Swapping side chains on a minibinder for a RidA family protein

The surface our binder covers belongs to a RidA family protein from Pyruvatibacter mobilis. It centres on a helix rich in alanine and glycine, bordered by loops and a neighbouring helix. The binder, 82 residues long, meets it with its first and third helices. None of these designs has been made or tested, so every structure and outcome is computed rather than measured.

Here is the target: MTEVSRHNPDTLPDSARMGYTQVTTAPAGDLICMSGQVAWRRDGSPVPDSLGEQAQIAIDNVRLGLEAVGAGPANVTAMRVYVVGLTAENSAEAAGPLAGFFGGPAPCVTMIGVSSLAMPELKIEIEVMGVK

Here is the starting binder: MDAIFDAFQKVRDLQDAFMKASPEDRAAKRAEFKPALLHLIDLLIQFGKDNKGKMTKEERVLFIFYSEFAKDVRRQHFAGDN

Structure prediction before any mutation:
Amino acid sequence: MTEVSRHNPDTLPDSARMGYTQVTTAPAGDLICMSGQVAWRRDGSPVPDSLGEQAQIAIDNVRLGLEAVGAGPANVTAMRVYVVGLTAENSAEAAGPLAGFFGGPAPCVTMIGVSSLAMPELKIEIEVMGVK
Amino acid sequence: MDAIFDAFQKVRDLQDAFMKASPEDRAAKRAEFKPALLHLIDLLIQFGKDNKGKMTKEERVLFIFYSEFAKDVRRQHFAGDN
């Protein structure tokens, strides 16, 4: 059984307002590891300028990777988000579409500002882990 | 901002229910989901009007987050609707 359990203990800050989970647990199963996803499309389409659009592409790539192994958003236990030049405002710009992707079964989330990603046009990279 | 949070939570619950629905239940779940999303959007529009230029930093971050969430959920599930 690979059902992810979600815990928001009263001893940790309130995560509900931003739609993420403080702690996830899962029974033993197949680990899902995925390379960080950026705003590259398989068809080679140009990377958009907008952080929000890049977030949408990157999380759609996460969806495709999960589908390839027969998994979905509910299988994700943790997500790390790397944003070039992170601010309070653009963190919200990035986080909104990500919350829309997961819906109710939210993963743990870490969001960190970085100076650059692998290519200069890239503004966001999303790394997920899960259990199937 | 409490009313917006409650609406956000309701949209997430209904999105989850819609996405998990069997084929025979999807139309009914969609019919519940869409009005909840529109209600959240209406609350966000009103909050923006009522608090123009006077949001706290926390309020502004949450306002951006919920607004982008609502826009993306609409794009995902209702882009063909008007």

Each candidate makes one swap in the reference, meaning the best design so far, and is compared with it. The starting binder is our first reference.

1. The binder's Arg12, in the first helix, lies against target Gly19 and Gly103 and hydrogen-bonds to their backbones. What is the predicted effect of Arg12Lys on binding? None, so the reference stands. Lysine keeps only the contact with Gly103, which suggests that those hydrogen bonds add little.

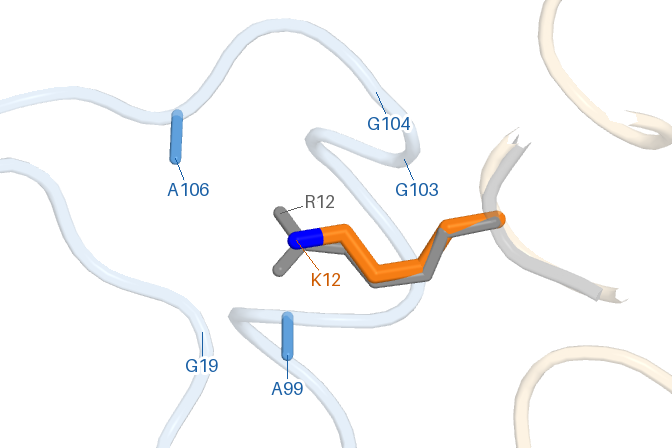
Arg12Lys near target Gly19 and Gly103, with the old side chain gray, the new one orange and target residues blue. Dashes in these pictures mark polar contacts in a single prediction; the description keeps to bonds found in a majority of the models.

2. In the binder's third helix, Arg60 rests on target Glu89 and forms a salt bridge with it. What should we expect of Arg60Lys? Binding is expected to stay about the same, and arginine remains. Lysine preserves both the contact and the bridge, so either positive side chain seems to serve.

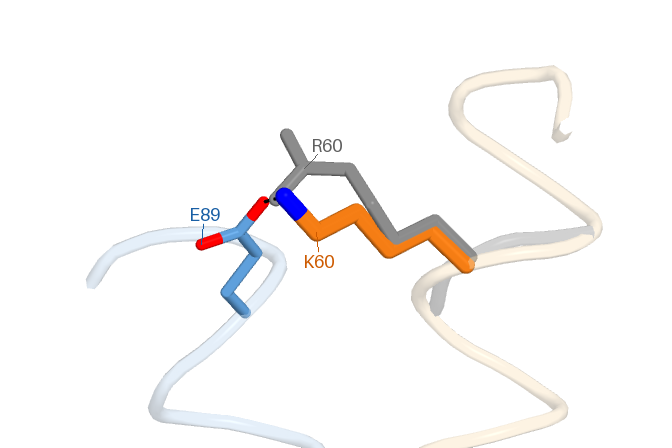
Arg60Lys beside target Glu89.

3. Met1, at the binder's tip, only grazes target Arg17. Is Met1Phe a help, a hindrance or neither? A predicted hindrance, and it is dropped. Phenylalanine also just grazes Arg17, while binder Asp72 loses its hydrogen bond to target Gln56. The local contacts do not explain this result.

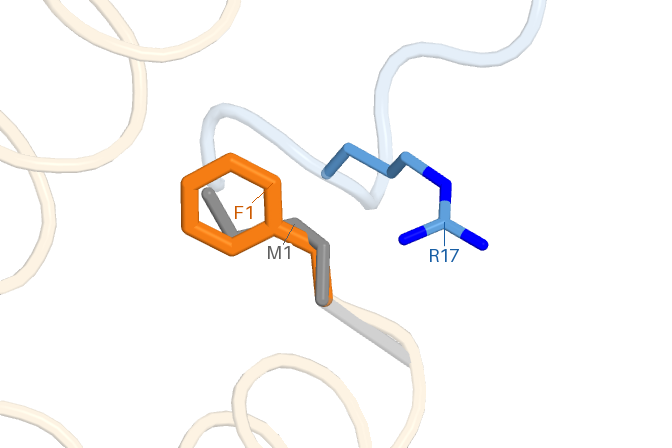
Met1Phe beside target Arg17.

4. Phe8, in the binder's first helix, covers target Gly19. What is the consequence of Phe8Ala? A large predicted decline, so phenylalanine stays. The binder can no longer be placed reliably on the target. Glycine leaves its backbone exposed, and a broad ring can probably cover it where alanine's methyl group falls short.

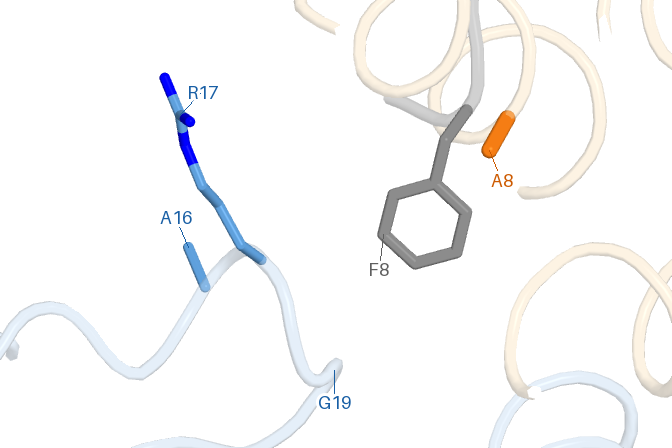
Phe8Ala with target Ala16, Arg17 and Gly19.

5. Val73, in the binder's third helix, scarcely reaches target Gly100. What is the expected effect of Val73Leu? Essentially none, and valine is kept. The longer leucine settles against Gly100, but binder Gln76 loses its hydrogen bond to that residue's backbone, so gain and loss may cancel.

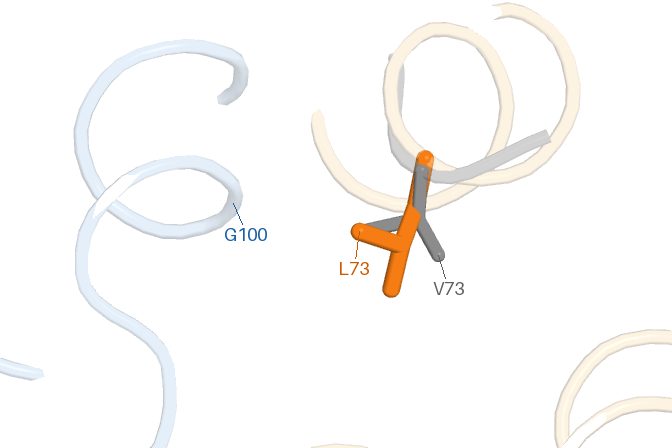
Val73Leu beside target Gly100.

6. From the third helix, binder Phe65 nestles among target Met18, Ala92, Ala95, Gly96 and Ala99. What is your verdict on Phe65Gln? A severe hindrance to predicted binding, and the reference holds. No dependable bound arrangement emerges. A flexible, polar amide is presumably a poor substitute for a ring on this nonpolar patch.

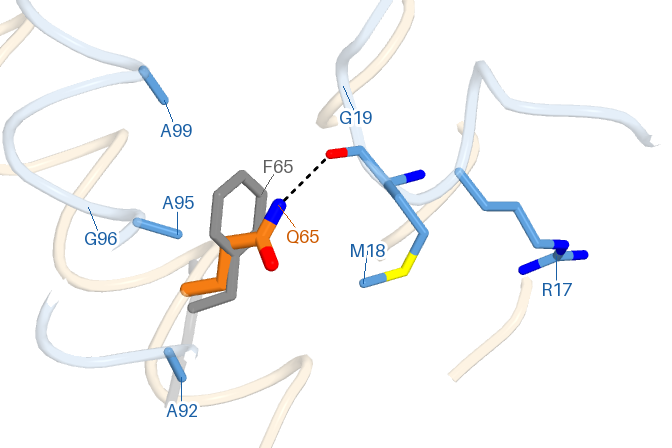
Phe65Gln among target Met18, Ala92, Ala95, Gly96 and Ala99.

7. Next door, binder Ile64 leans on target Glu89 and Ala92. Which word describes the modelled effect of Ile64Asp? Decline, so isoleucine stays. Aspartate hardly reaches either residue, binder Arg60 loses its salt bridge to Glu89, and binder Phe65 leaves Ala92, although binder Glu68 gains contact with target Ala92 and Glu93. A short acid probably packs poorly here and repels the target's glutamates.

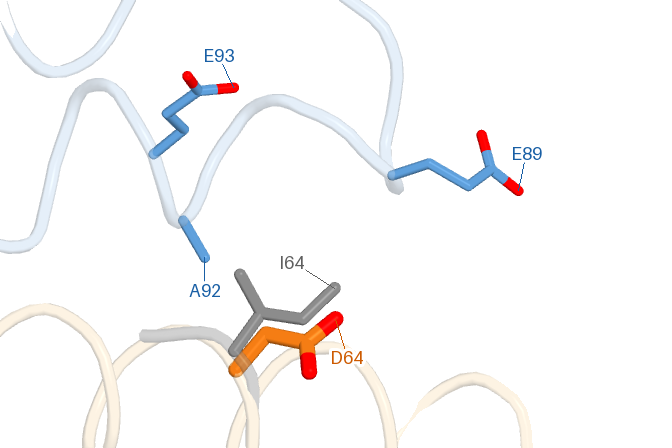
Ile64Asp with target Glu89, Ala92 and Glu93.

8. Return to binder Phe65, between target Met18 and the alanine-rich helix. What would Phe65Tyr do? It is expected to diminish binding and is set aside. Tyrosine keeps the ring's contacts and adds a hydrogen bond to the Met18 backbone. Elsewhere, binder Gln15 and Val73 gain packing, but binder Asp72 loses its bond to target Gln56. Accommodating the hydroxyl may cost more than its bond repays.

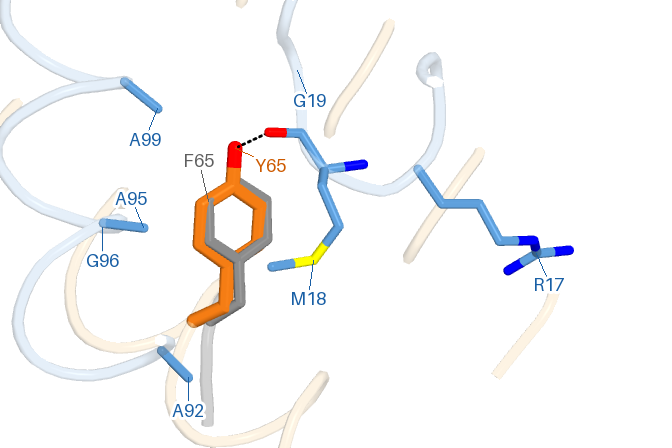
Phe65Tyr among target Met18, Ala92, Ala95, Gly96 and Ala99.

9. One turn along, binder Phe69 lies across target Gly96, Ala99 and Gly100. Does Phe69Asp help, hinder or do neither? It greatly hinders predicted binding and is discarded. The complex has no convincing arrangement, probably because a small, charged group cannot cover this flat stretch and is costly to take out of water.

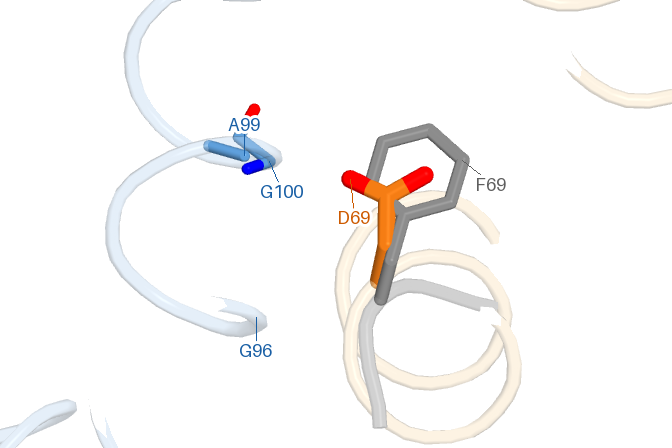
Phe69Asp with target Gly96, Ala99 and Gly100.

10. Further along the third helix, binder Asp72 hydrogen-bonds to target Gln56 and touches Pro97. What is predicted for Asp72Glu? Improvement, and this candidate becomes the reference. Glutamate lies against target Pro97 and Gly100, while binder Glu68 gains contact with target Gly96 and Pro97, and binder Val73 with Gly100. The wider packing apparently outweighs both the lost hydrogen bond and the nearby negative charge of target Asp60.

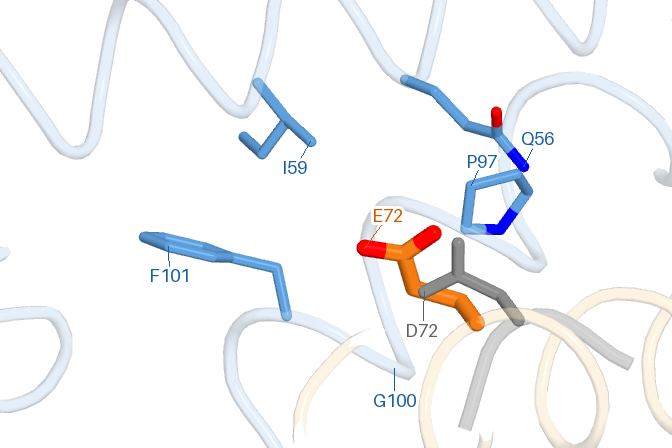
Asp72Glu with target Gln56, Pro97 and Gly100.

11. Binder Glu68, on the same helix, now sits against target Gly96 and Pro97. What effect do you expect from Glu68Trp? It is expected to enhance binding, and it joins Glu72 in the reference. Tryptophan keeps those contacts and extends to target Gly52 and Glu93. Target Gln56 gains a hydrogen bond from binder Glu72 and contact with binder Arg75, though binder Arg12 leaves target Gly104. The broad indole likely suits the exposed backbone, and shedding a negative charge near Glu93 may help.

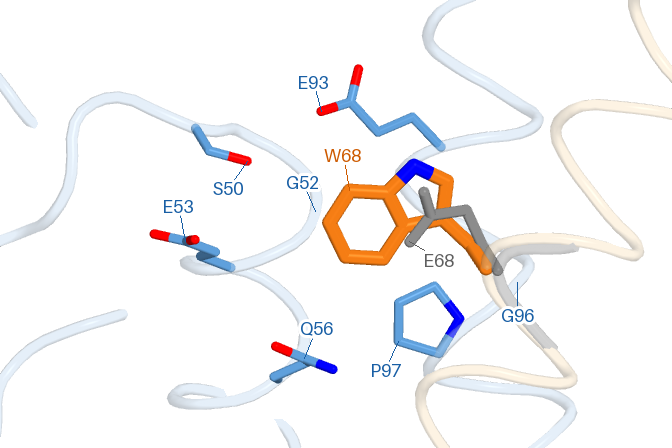
Glu68Trp with target Gly52, Gln56, Glu93, Gly96 and Pro97.

12. In this reference, Leu62 of the binder's third helix only brushes target Arg17 and Met18. Would you call Leu62Tyr a help or a hindrance? Neither, by prediction, so leucine remains. Tyrosine makes fuller contact with both residues, a reminder that added contact need not improve a design.

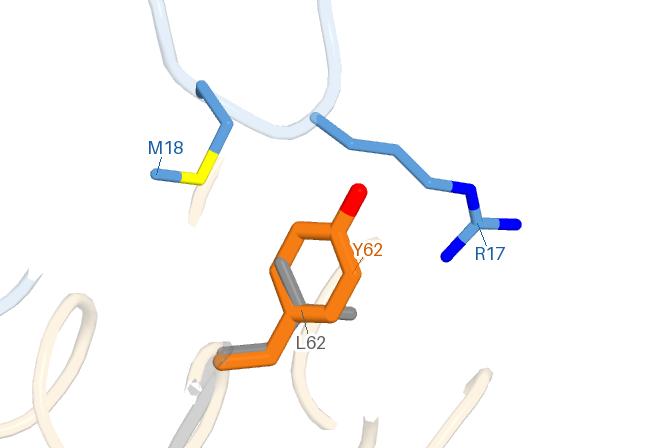
Leu62Tyr beside target Arg17 and Met18.

13. Binder Ile64 now touches target Glu89, Ala92 and Glu93. How would you sum up Ile64Met? A decline in computed binding, and the reference is unchanged. Methionine holds only Ala92, and binder Arg60 loses its packing against Glu89. Since aspartate and nonpolar methionine both fall short, isoleucine's branched shape probably matters along with its hydrophobicity.

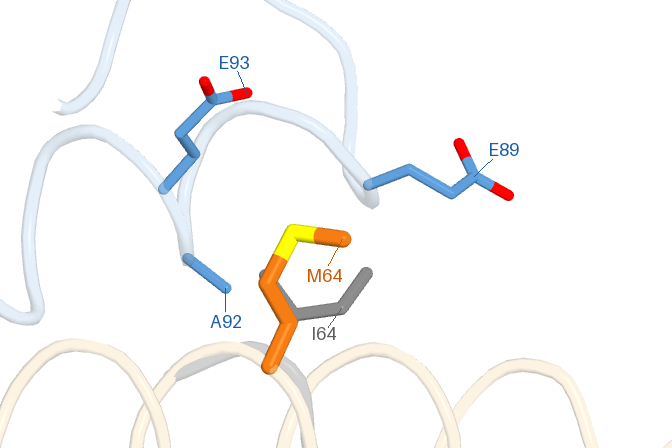
Ile64Met with target Glu89, Ala92 and Glu93.

14. Asp16, in the binder's first helix, skims the target loop at Gly104 and Pro105. What should Asp16Ile do to binding? It is expected to weaken it, so aspartate stays. Isoleucine settles on Gly104, but binder Arg12 loses its contact with target Gly19 and its hydrogen bond to Gly103. Lysine gives up those same interactions harmlessly in the first candidate, so they are an incomplete explanation.

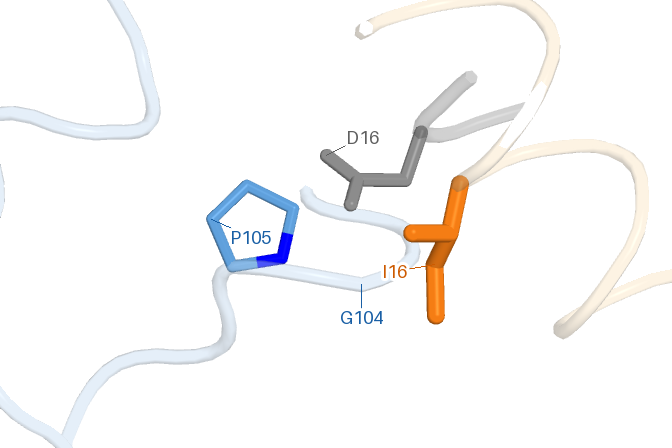
Asp16Ile beside target Gly104 and Pro105.

15. Binder Trp68 spans target Gly52, Glu93, Gly96 and Pro97. What is the verdict on Trp68Gly? A predicted hindrance, and it is not kept. Glycine is left in faint contact with Gly96 and Pro97, and binder Glu72 loses its bond to target Gln56, though binder Arg12 regains target Gly104. Losing the ring's coverage is the likely cost, and glycine may also loosen the helix.

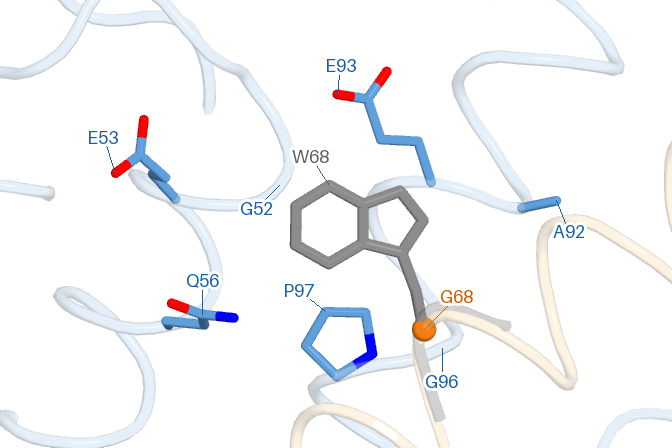
Trp68Gly with target Gly52, Glu93, Gly96 and Pro97.

16. Take the same tryptophan, reaching from the target's central helix across to Gly52. What verdict fits the prediction for Trp68His? Decline, so tryptophan stays. Histidine retains target Glu93, Gly96 and Pro97 but misses Gly52, and target Gln56 loses its bond to binder Glu72 and its contact with binder Arg75. With glutamate, glycine and histidine all behind tryptophan, the size of the indole appears to count.

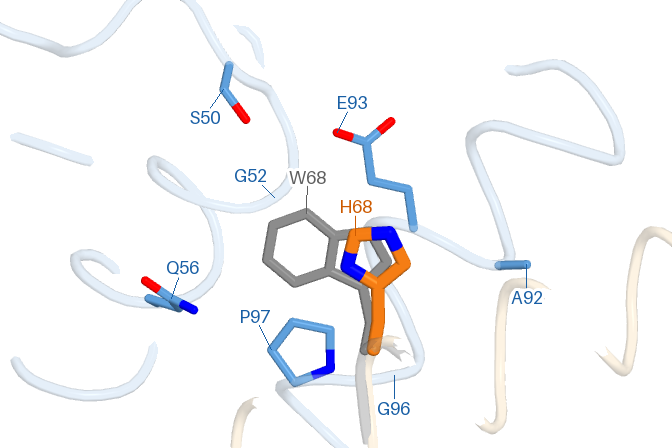
Trp68His with target Gly52, Gln56, Glu93, Gly96 and Pro97.

17. Gln9, in the binder's first helix, has only glancing contact with target Ala16. What is the short answer for Gln9Met? No appreciable effect on binding is expected, and glutamine remains. Methionine engages Ala16 just as lightly, and binder Arg12 slips off target Gly19. This position seems too peripheral for the swap to matter.

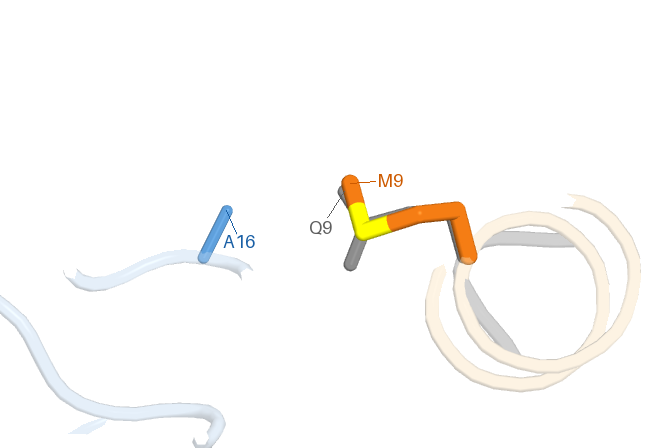
Gln9Met beside target Ala16.

18. Later in the first helix, the binder's Met19 just reaches target Pro73. Is Met19Arg a help, a hindrance or neither? A help to predicted binding, and this candidate becomes the reference. Arginine hydrogen-bonds to the backbones of target Phe101 and Phe102, at the end of the central helix. Carbonyl oxygens tend to be exposed where a helix ends, which probably suits a long, positively charged donor.

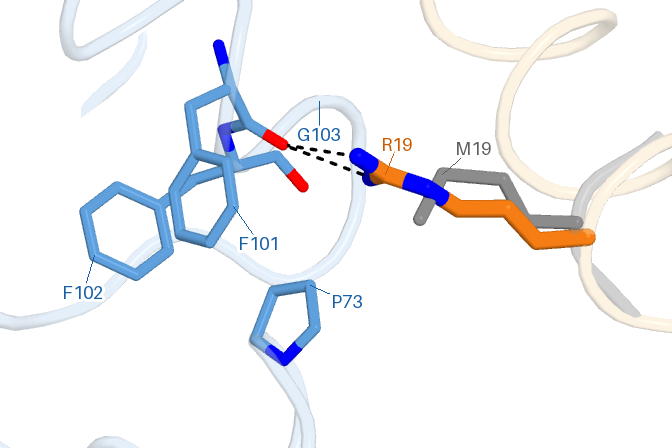
Met19Arg with target Pro73, Phe101, Phe102 and Gly103.

19. With Arg19 in place, binder Arg12 simply rests against target Gly103. What, is the predicted consequence of Arg12Lys now? None, and arginine stays. Lysine makes the same contact, so in this setting too, either long, positive side chain appears adequate.

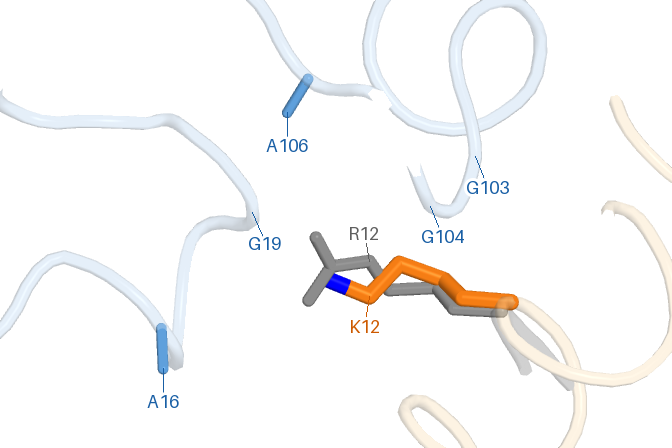
Arg12Lys with target Gly19, Gly103 and Gly104.

The best design overall carries Met19Arg, Glu68Trp and Asp72Glu. It is predicted to bind far better than the starting binder, with a confidently modelled interface.

Here is its sequence: MDAIFDAFQKVRDLQDAFRKASPEDRAAKRAEFKPALLHLIDLLIQFGKDNKGKMTKEERVLFIFYSWFAKEVRRQHFAGDN

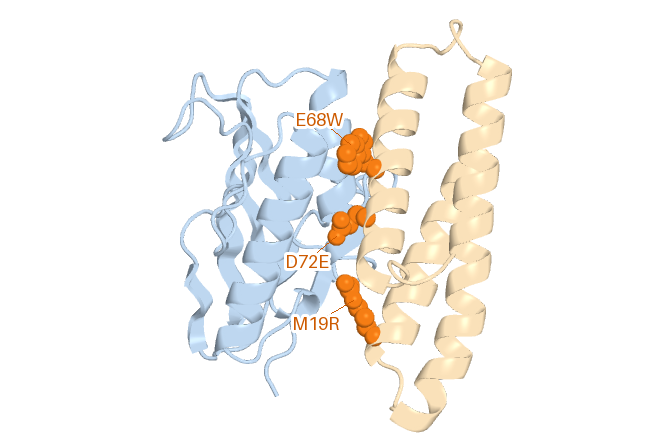
The whole final complex, with the target pale blue, the binder pale orange and the side chains that differ from the start as orange spheres.

So what does this target want from a binder? Above all, the predictions favor broad aromatic rings over its glycines and alanines. Binder Phe8 covers target Gly19, while Phe65 and Phe69 cover the central helix from Ala92 to Gly100. Binder Trp68 extends that cover to target Gly52, and the branched Ile64 fits beside target Glu89, Ala92 and Glu93.

Around this core, the predictions favor long polar side chains: binder Arg19 for the backbone of target Phe101 and Phe102, and binder Glu72 for target Gln56, Pro97 and Gly100. In the final model, binder Arg75 forms a salt bridge with target Asp60, which may offset the repulsion between Asp60 and Glu72. Binder positions 12 and 60 accept either arginine or lysine, and extra contact from Tyr62 or Leu73 brings no clear predicted gain.

What should you avoid? The largest predicted losses come from trading the binder's core phenylalanines for small or polar residues. The predictions also disfavor a hydroxyl on the ring at binder position 65, aspartate or methionine at 64, a smaller side chain at 68, and the hydrophobic swaps Met1Phe and Asp16Ile at the rim.